# Mutating a nanobody against a bacterial ACT domain

The target is a bacterial ACT domain-containing protein, possibly just one domain of it.

Target sequence: MTQFLLSFDTDYRASVLELLRATKGVRLVSAPAADGTVRIEIKAPNLDDETTLLRSVEEIPGVLDVRVQRH

Starting nanobody: QVQLVESGGGLVQAGDSLRLSCAASGRTFGTVTMGWFRQALGKEREFVAVILYSLGKFYYTDSVKGRFTISRDNAKNTVYLQMNSLKPEDTAVYYCARVVSESVDDEDEITSKIYWGQGTQVTVSS

Backbone model:
């Protein structure tokens, strides 16, 4: 299960969080920080679907950067 | 590099329909998320409708579900917002947005950037 650190423009905080919440297969695993970061998990049945979800998250208006976190 | 031009706004009465258009110019390929945001006087800009390209899914803020429909014409490089059953609370400046994900070719990150249109006013009187 792969976690990602997502950075977003705080001017679009509400929109980003609403769209993340609406995107099936994406789960927030931390509270969003005031500086515009949040950890998410991506759950998909295969690698191709996981890649598609990741790209979709990167495409959300207001998302600045998504980085993989390994643990 | 990408320019967005909105059109179709205006003054209408409650219950009317309007169709907004957003034409994109410049070099664009079909892997681009597009959407509509709005900003009412004294309020923060909020998303209205978004097409997430990679999933091919359409998302709407709750207050417009069932009344607004976003659509896309790839041949014209244009996105539309069909607004039916308009209410006074839909009064706002409507902005087209296009999200482009870019690899920063000399640095350490991939970034996404929002390109905005100039906005078109929609006013719904009771």

The target's site spans helical stretches at Ser15–Ala22 and Thr52–Glu59, nearby loop residues including Tyr12 and Pro61, and a strand beginning at Leu64. Numbering is sequential along each chain, with no antibody scheme. All structures and effects here come from comparing computed models, not from measurements.

## Tyr59Trp and Val99Trp

The binder's Tyr59 (CDR2) rests against target Leu19 and Ala22, and its Val99 (CDR3) against target Glu59 and Pro61. What happens with tryptophan at both?

The mutant comes out far behind the starting design in the prediction. No reliable complex emerges. The large rings may crowd the interface, though either could be responsible.

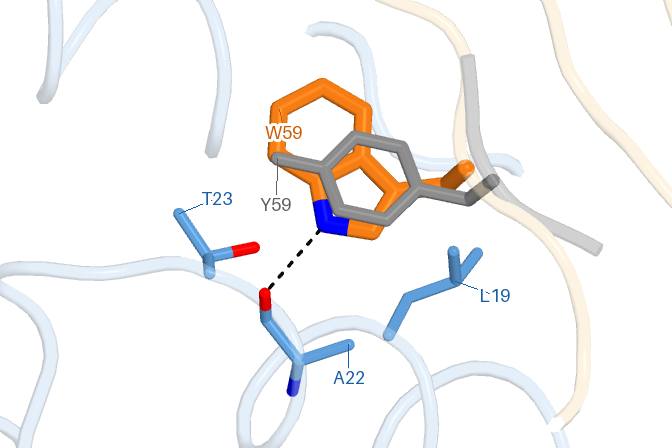
Tyr59Trp beside target Leu19, Ala22 and Thr23, with the old side chain gray, the new one orange and target residues blue. Only one of the repeated predictions is pictured each time, with dashes for its possible hydrogen bonds; only those that persist from model to model count as bonds in the text.

## Val100Ser

The binder's Val100 (CDR3) has no lasting contact with the target. How does serine compare?

It is predicted to strengthen binding, and this mutant becomes the current lead. Serine makes no lasting contact either, so the contacts do not explain the gain.

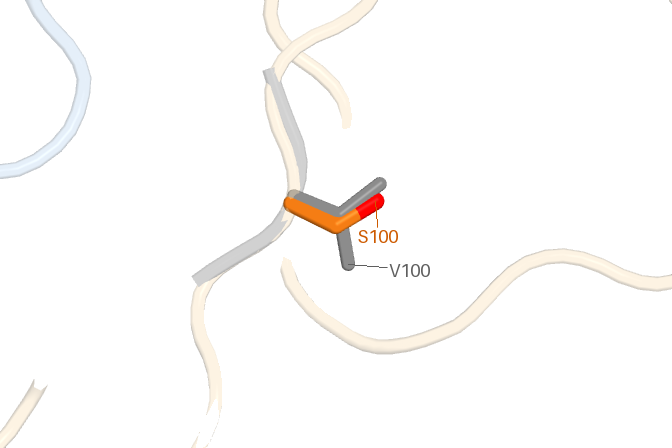
Val100Ser, with no target residue near enough to draw.

## Ile114Val

The binder's Ile114 (CDR3) lies against target Tyr12 and Pro61. What does removing one carbon do?

Predicted binding is weaker, so isoleucine stays. Valine reaches Pro61 but not Tyr12, and binder Phe47 and Val50 also lose contacts. The extra carbon probably helps fill this hydrophobic patch.

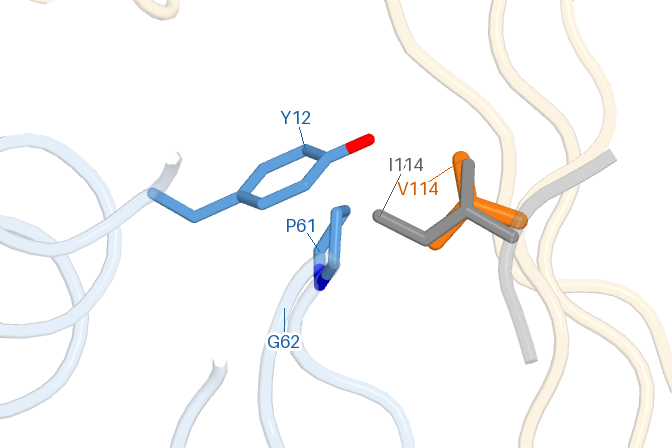
Ile114Val with target Tyr12, Pro61 and Gly62.

## Met34Val and Leu55Thr

The binder's Met34 (CDR1) makes no steady contact. Its Leu55 (CDR2) touches target Thr52, Leu53 and Ser56, with a backbone hydrogen bond to the last. How do two smaller residues fare?

The pair is predicted to be harmless but no help, and is not kept. Thr55 touches only target Ser56, which binder Leu52 now also reaches, while Val34 makes no contact. Leucine's wider reach at 55 seems dispensable.

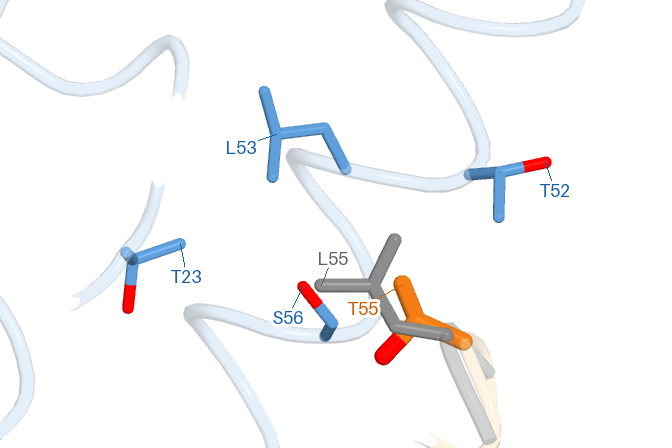
Leu55Thr with target Thr23, Thr52, Leu53 and Ser56.

## Tyr53Ile

The binder's Tyr53 (CDR2) hydrogen-bonds to target Glu59 through its backbone. Does the side chain matter?

Isoleucine is predicted to be very harmful and is dropped. The model cannot place this mutant with confidence. Perhaps the ring supports the loop's shape, or a beta-branched residue distorts it.

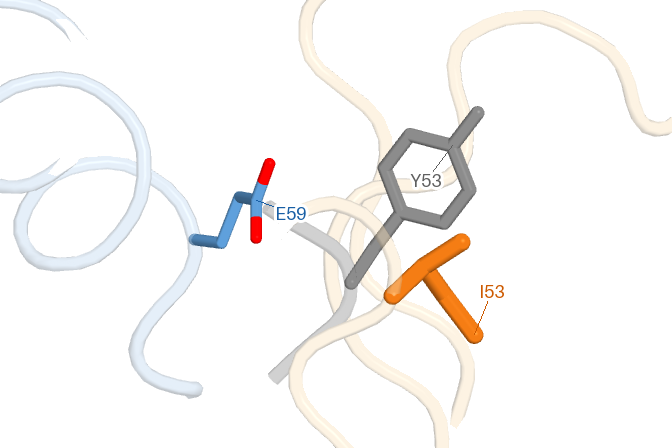
Tyr53Ile overlaid on the current lead's pose, near target Glu59.

## Ile110Thr

The binder's Ile110 (CDR3) leans on target Glu58. What follows from a smaller, polar residue?

The mutant is predicted to bind more weakly and is set aside. Threonine loses that contact, and binder Thr33 trades its hydrogen bond to target Glu59 for one to that residue's backbone. Isoleucine's bulk may help seat the binder.

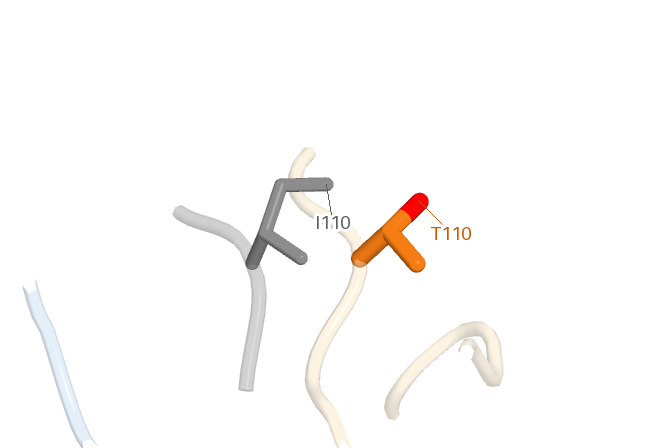
Ile110Thr with the old binder overlaid on the new pose and no target residue near enough to draw.

## Glu109Ser

The binder's Glu109 (CDR3) forms a salt bridge with target Arg67. What is the effect of removing the charge?

Predicted binding is about the same, and the current lead stands. Serine only grazes target Asp65, Val66 and Arg67. The bridge apparently adds little, perhaps because target Asp65 nearby repels glutamate.

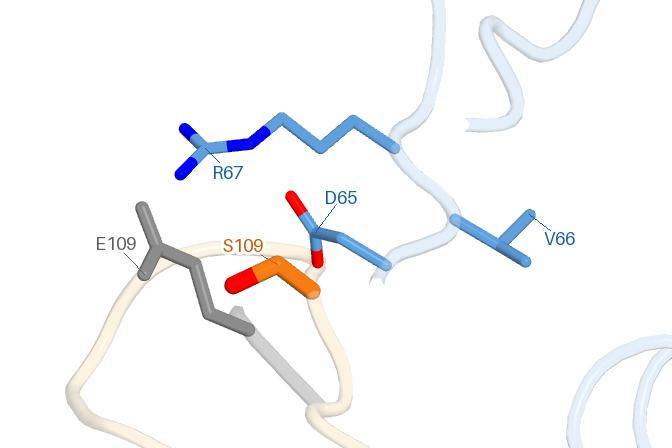
Glu109Ser with target Asp65, Val66 and Arg67.

## Leu55Val and Val99Ile

The binder's Leu55 meets target Thr52, Leu53 and Ser56, while its Val99 meets target Glu59 and Pro61. How do these hydrophobic swaps fare?

They are predicted to weaken binding greatly and are discarded. No dependable pose is found. Both mutants enlarging Val99 behave this way, suggesting tight space, but neither isolates that position.

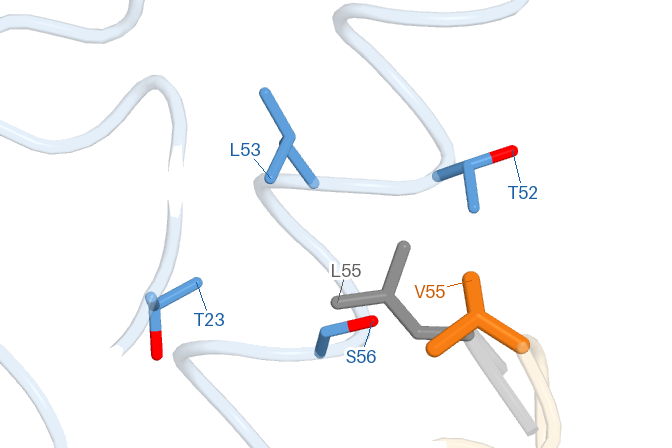
Leu55Val overlaid on the current lead's pose, with target Thr23, Thr52, Leu53 and Ser56.

## Ser101Arg

The binder's Ser101 (CDR3) has no steady target partner. What does a long, positive side chain do here?

It is predicted to be helpful, making this the current lead. Arginine lies along target Glu58 and forms a salt bridge with it, the likely source of the gain. Binder Asp62 and Thr111 also gain hydrogen bonds, although binder Leu55 loses some contacts.

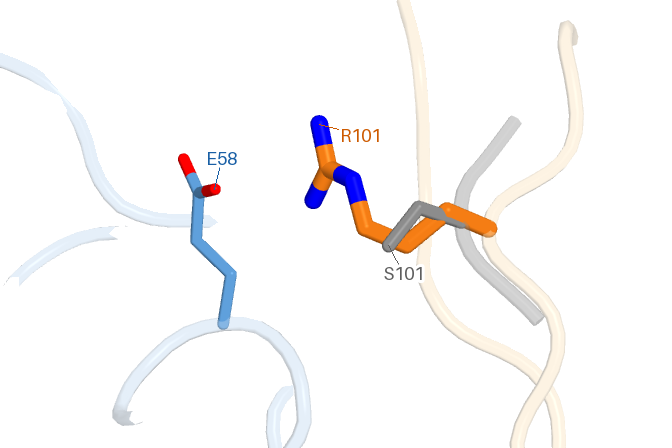
Ser101Arg with target Glu58.

## Leu52Tyr

The binder's Leu52 (CDR2) sits against target Ile60. How does an aromatic ring compare?

Predicted binding is much weaker, so the mutation is dropped. Tyrosine touches target Ser56 as well as Ile60, but binder Phe47 loses its backbone hydrogen bond to target Ser15, and binder Tyr59 leaves target Leu19. The ring may wedge that helix away.

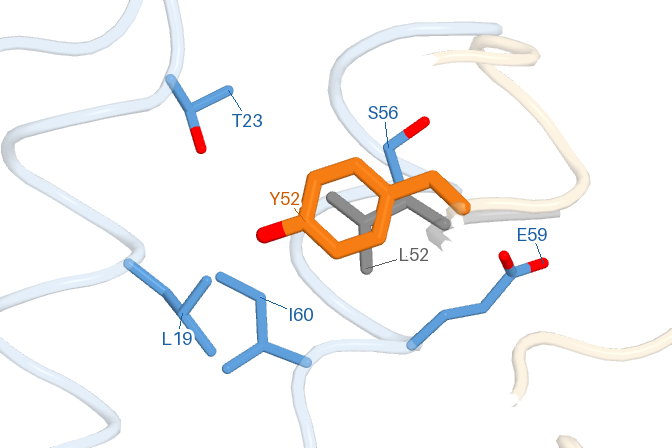
Leu52Tyr with target Leu19, Thr23, Ser56, Glu59 and Ile60.

## Arg101Tyr and Glu109Arg

The binder's Arg101 pairs with target Glu58, and its Glu109 with target Arg67. What happens when both change?

The mutant comes out behind in the prediction and is not kept. Tyr101 hydrogen-bonds to target Glu59, but both salt bridges vanish and Arg109 faces the like-charged target Arg67. Lost attraction, new repulsion or both could explain it.

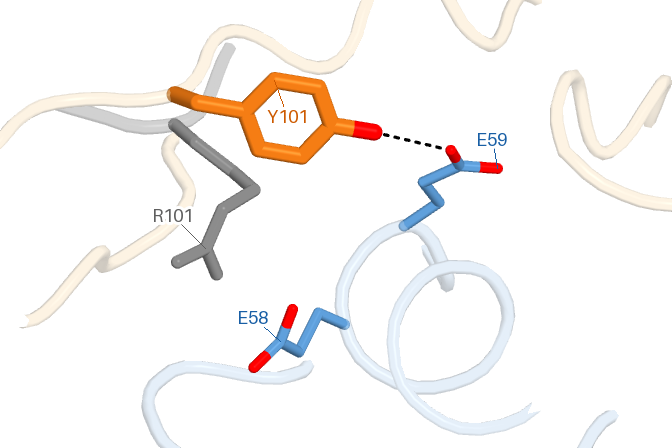
Arg101Tyr with target Glu58 and Glu59.

## Leu52Ile and Ile114Glu

The binder's Leu52 touches target Ile60, and its Ile114 touches target Tyr12 and Pro61. What do an isomer and an acid do together?

The mutant is predicted to bind far more weakly, leaving the current lead in place. Ile52 meets target Ser56 and Glu59 instead of Ile60. Glu114 hydrogen-bonds to the backbone of target Gly62 but leaves Tyr12. A charge on a hydrophobic patch is a plausible cause, though this pair cannot establish it.

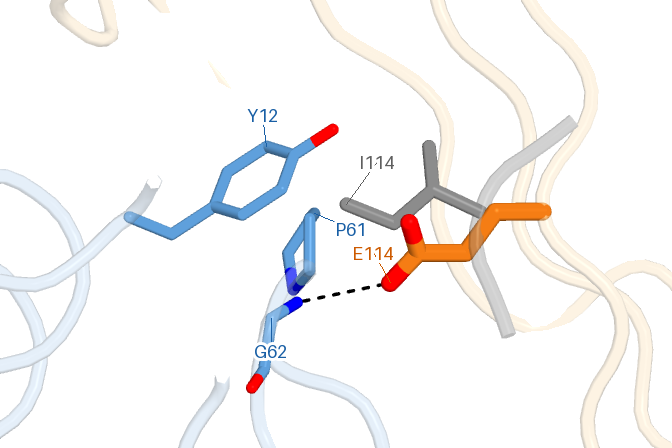
Ile114Glu with target Tyr12, Pro61 and Gly62.

## Leu52Ile and Leu55Thr

In the current lead, Leu52 touches target Ile60, while Leu55 touches and hydrogen-bonds to target Ser56. How does this CDR2 combination fare?

It comes out ahead in the prediction and becomes the current lead. Ile52 spans target Ser56, Glu59 and Ile60, while Thr55 only brushes target Thr52 and Ser56. Binder Ser54 gains a hydrogen bond to the backbone of target Ser56. The loop may fit the helix better, but neither mutation can be credited alone.

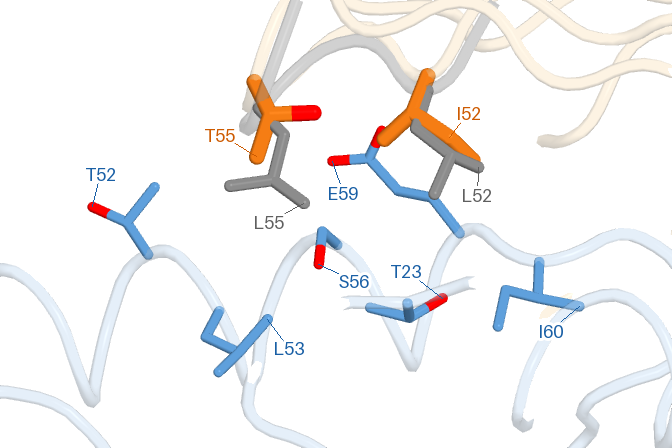
Leu52Ile and Leu55Thr with target Thr23, Thr52, Leu53, Ser56, Glu59 and Ile60.

## Ser54Ala and Ile114Glu

The binder's Ser54 (CDR2) hydrogen-bonds to target Glu59 and the backbone of Ser56. Its Ile114 covers target Tyr12 and Pro61. What results from changing both?

The pair is predicted to be harmful and is not carried forward. Ala54 loses the hydroxyl's bonds, keeps its backbone bond to target Glu59 and nestles against target Arg55 and Ser56. Glu114 again leaves target Tyr12. Either loss could contribute.

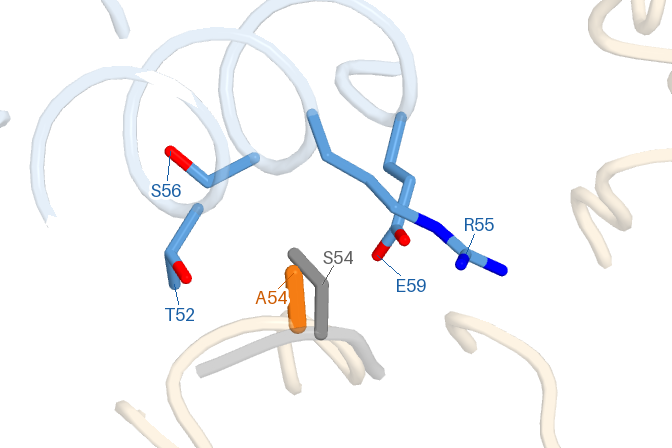
Ser54Ala with target Thr52, Arg55, Ser56 and Glu59.

## Ser54Ala and Lys57Asn

The binder's Ser54 bonds to target Ser56 and Glu59, whereas its Lys57 (CDR2) has no lasting contact. How do alanine and asparagine compare?

Predicted binding is essentially unchanged, and the current lead remains. Ala54 sits as in the previous mutant, and Asn57 finds no partner. The hydroxyl appears optional, perhaps because alanine's close fit compensates.

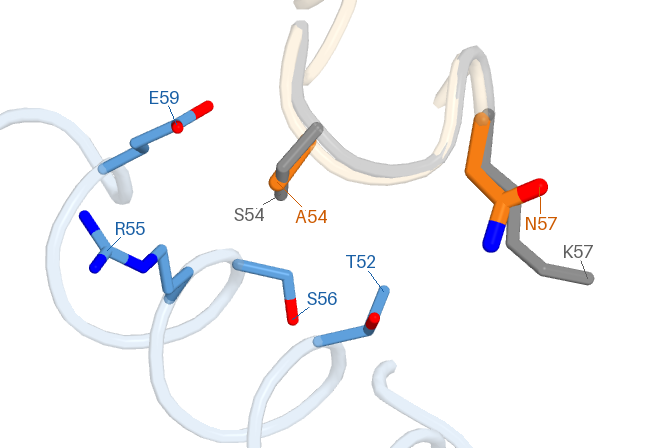
Ser54Ala and Lys57Asn with target Thr52, Arg55, Ser56 and Glu59.

## Ile114Glu

The binder's Ile114 rests on target Tyr12 and Pro61. What does glutamate do by itself?

It is predicted to weaken binding sharply and is not kept. Despite a hydrogen bond to the backbone of target Gly62, it loses Tyr12, and binder Phe47, Val50 and Ile52 lose contacts too. Partly burying a charge probably costs more than that bond returns. This mutation could account for both earlier setbacks that included it.

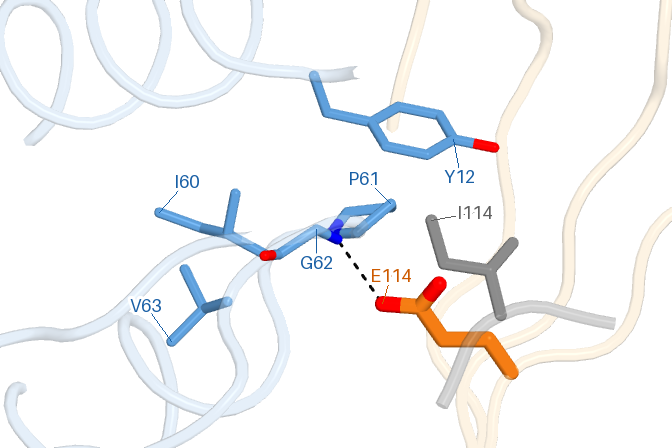
Ile114Glu with target Tyr12, Ile60, Pro61, Gly62 and Val63.

## The resulting design

The best design carries Leu52Ile, Leu55Thr, Val100Ser and Ser101Arg. It comes out far ahead of the start in the prediction, with a confidently modelled interface.

Final sequence: QVQLVESGGGLVQAGDSLRLSCAASGRTFGTVTMGWFRQALGKEREFVAVIIYSTGKFYYTDSVKGRFTISRDNAKNTVYLQMNSLKPEDTAVYYCARVSRESVDDEDEITSKIYWGQGTQVTVSS

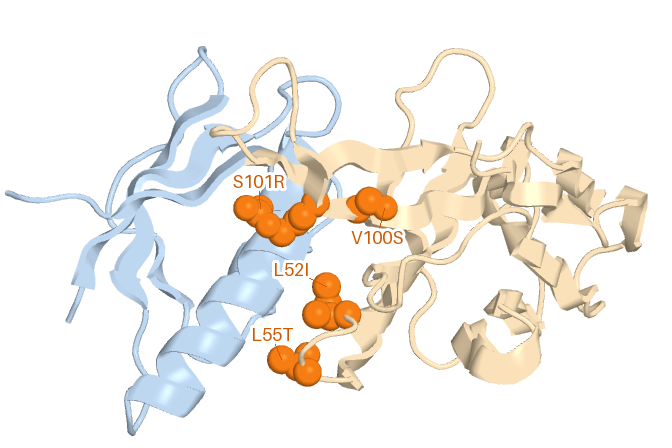
The final complex, with the target pale blue, the binder pale orange and the mutated side chains as orange spheres.

## What this target wants

The predictions favor hydrophobic cover for target Tyr12 and Pro61, supplied by binder Ile114 with Phe37, Val50, Val99 and Trp116. Binder Phe47 and Tyr59 lay aromatic rings along the target helix around Leu19.

At the target's acidic Glu58 and Glu59, they favor arginine at binder position 101, isoleucine at 110 and hydrogen bonds from Thr33 and the CDR2 backbone. Within CDR2, they favor keeping Tyr53 and pairing Ile52 with Thr55. Serine at 100 is favored for unclear reasons, while binder position 54 appears to accept alanine and 109 serine.

The predictions disfavor a shorter or acidic residue at binder position 114, tyrosine at 52 and isoleucine at 53. Enlarging Val99 or Tyr59 and placing a positive charge at 109 also look risky, though these were tried only alongside other mutations.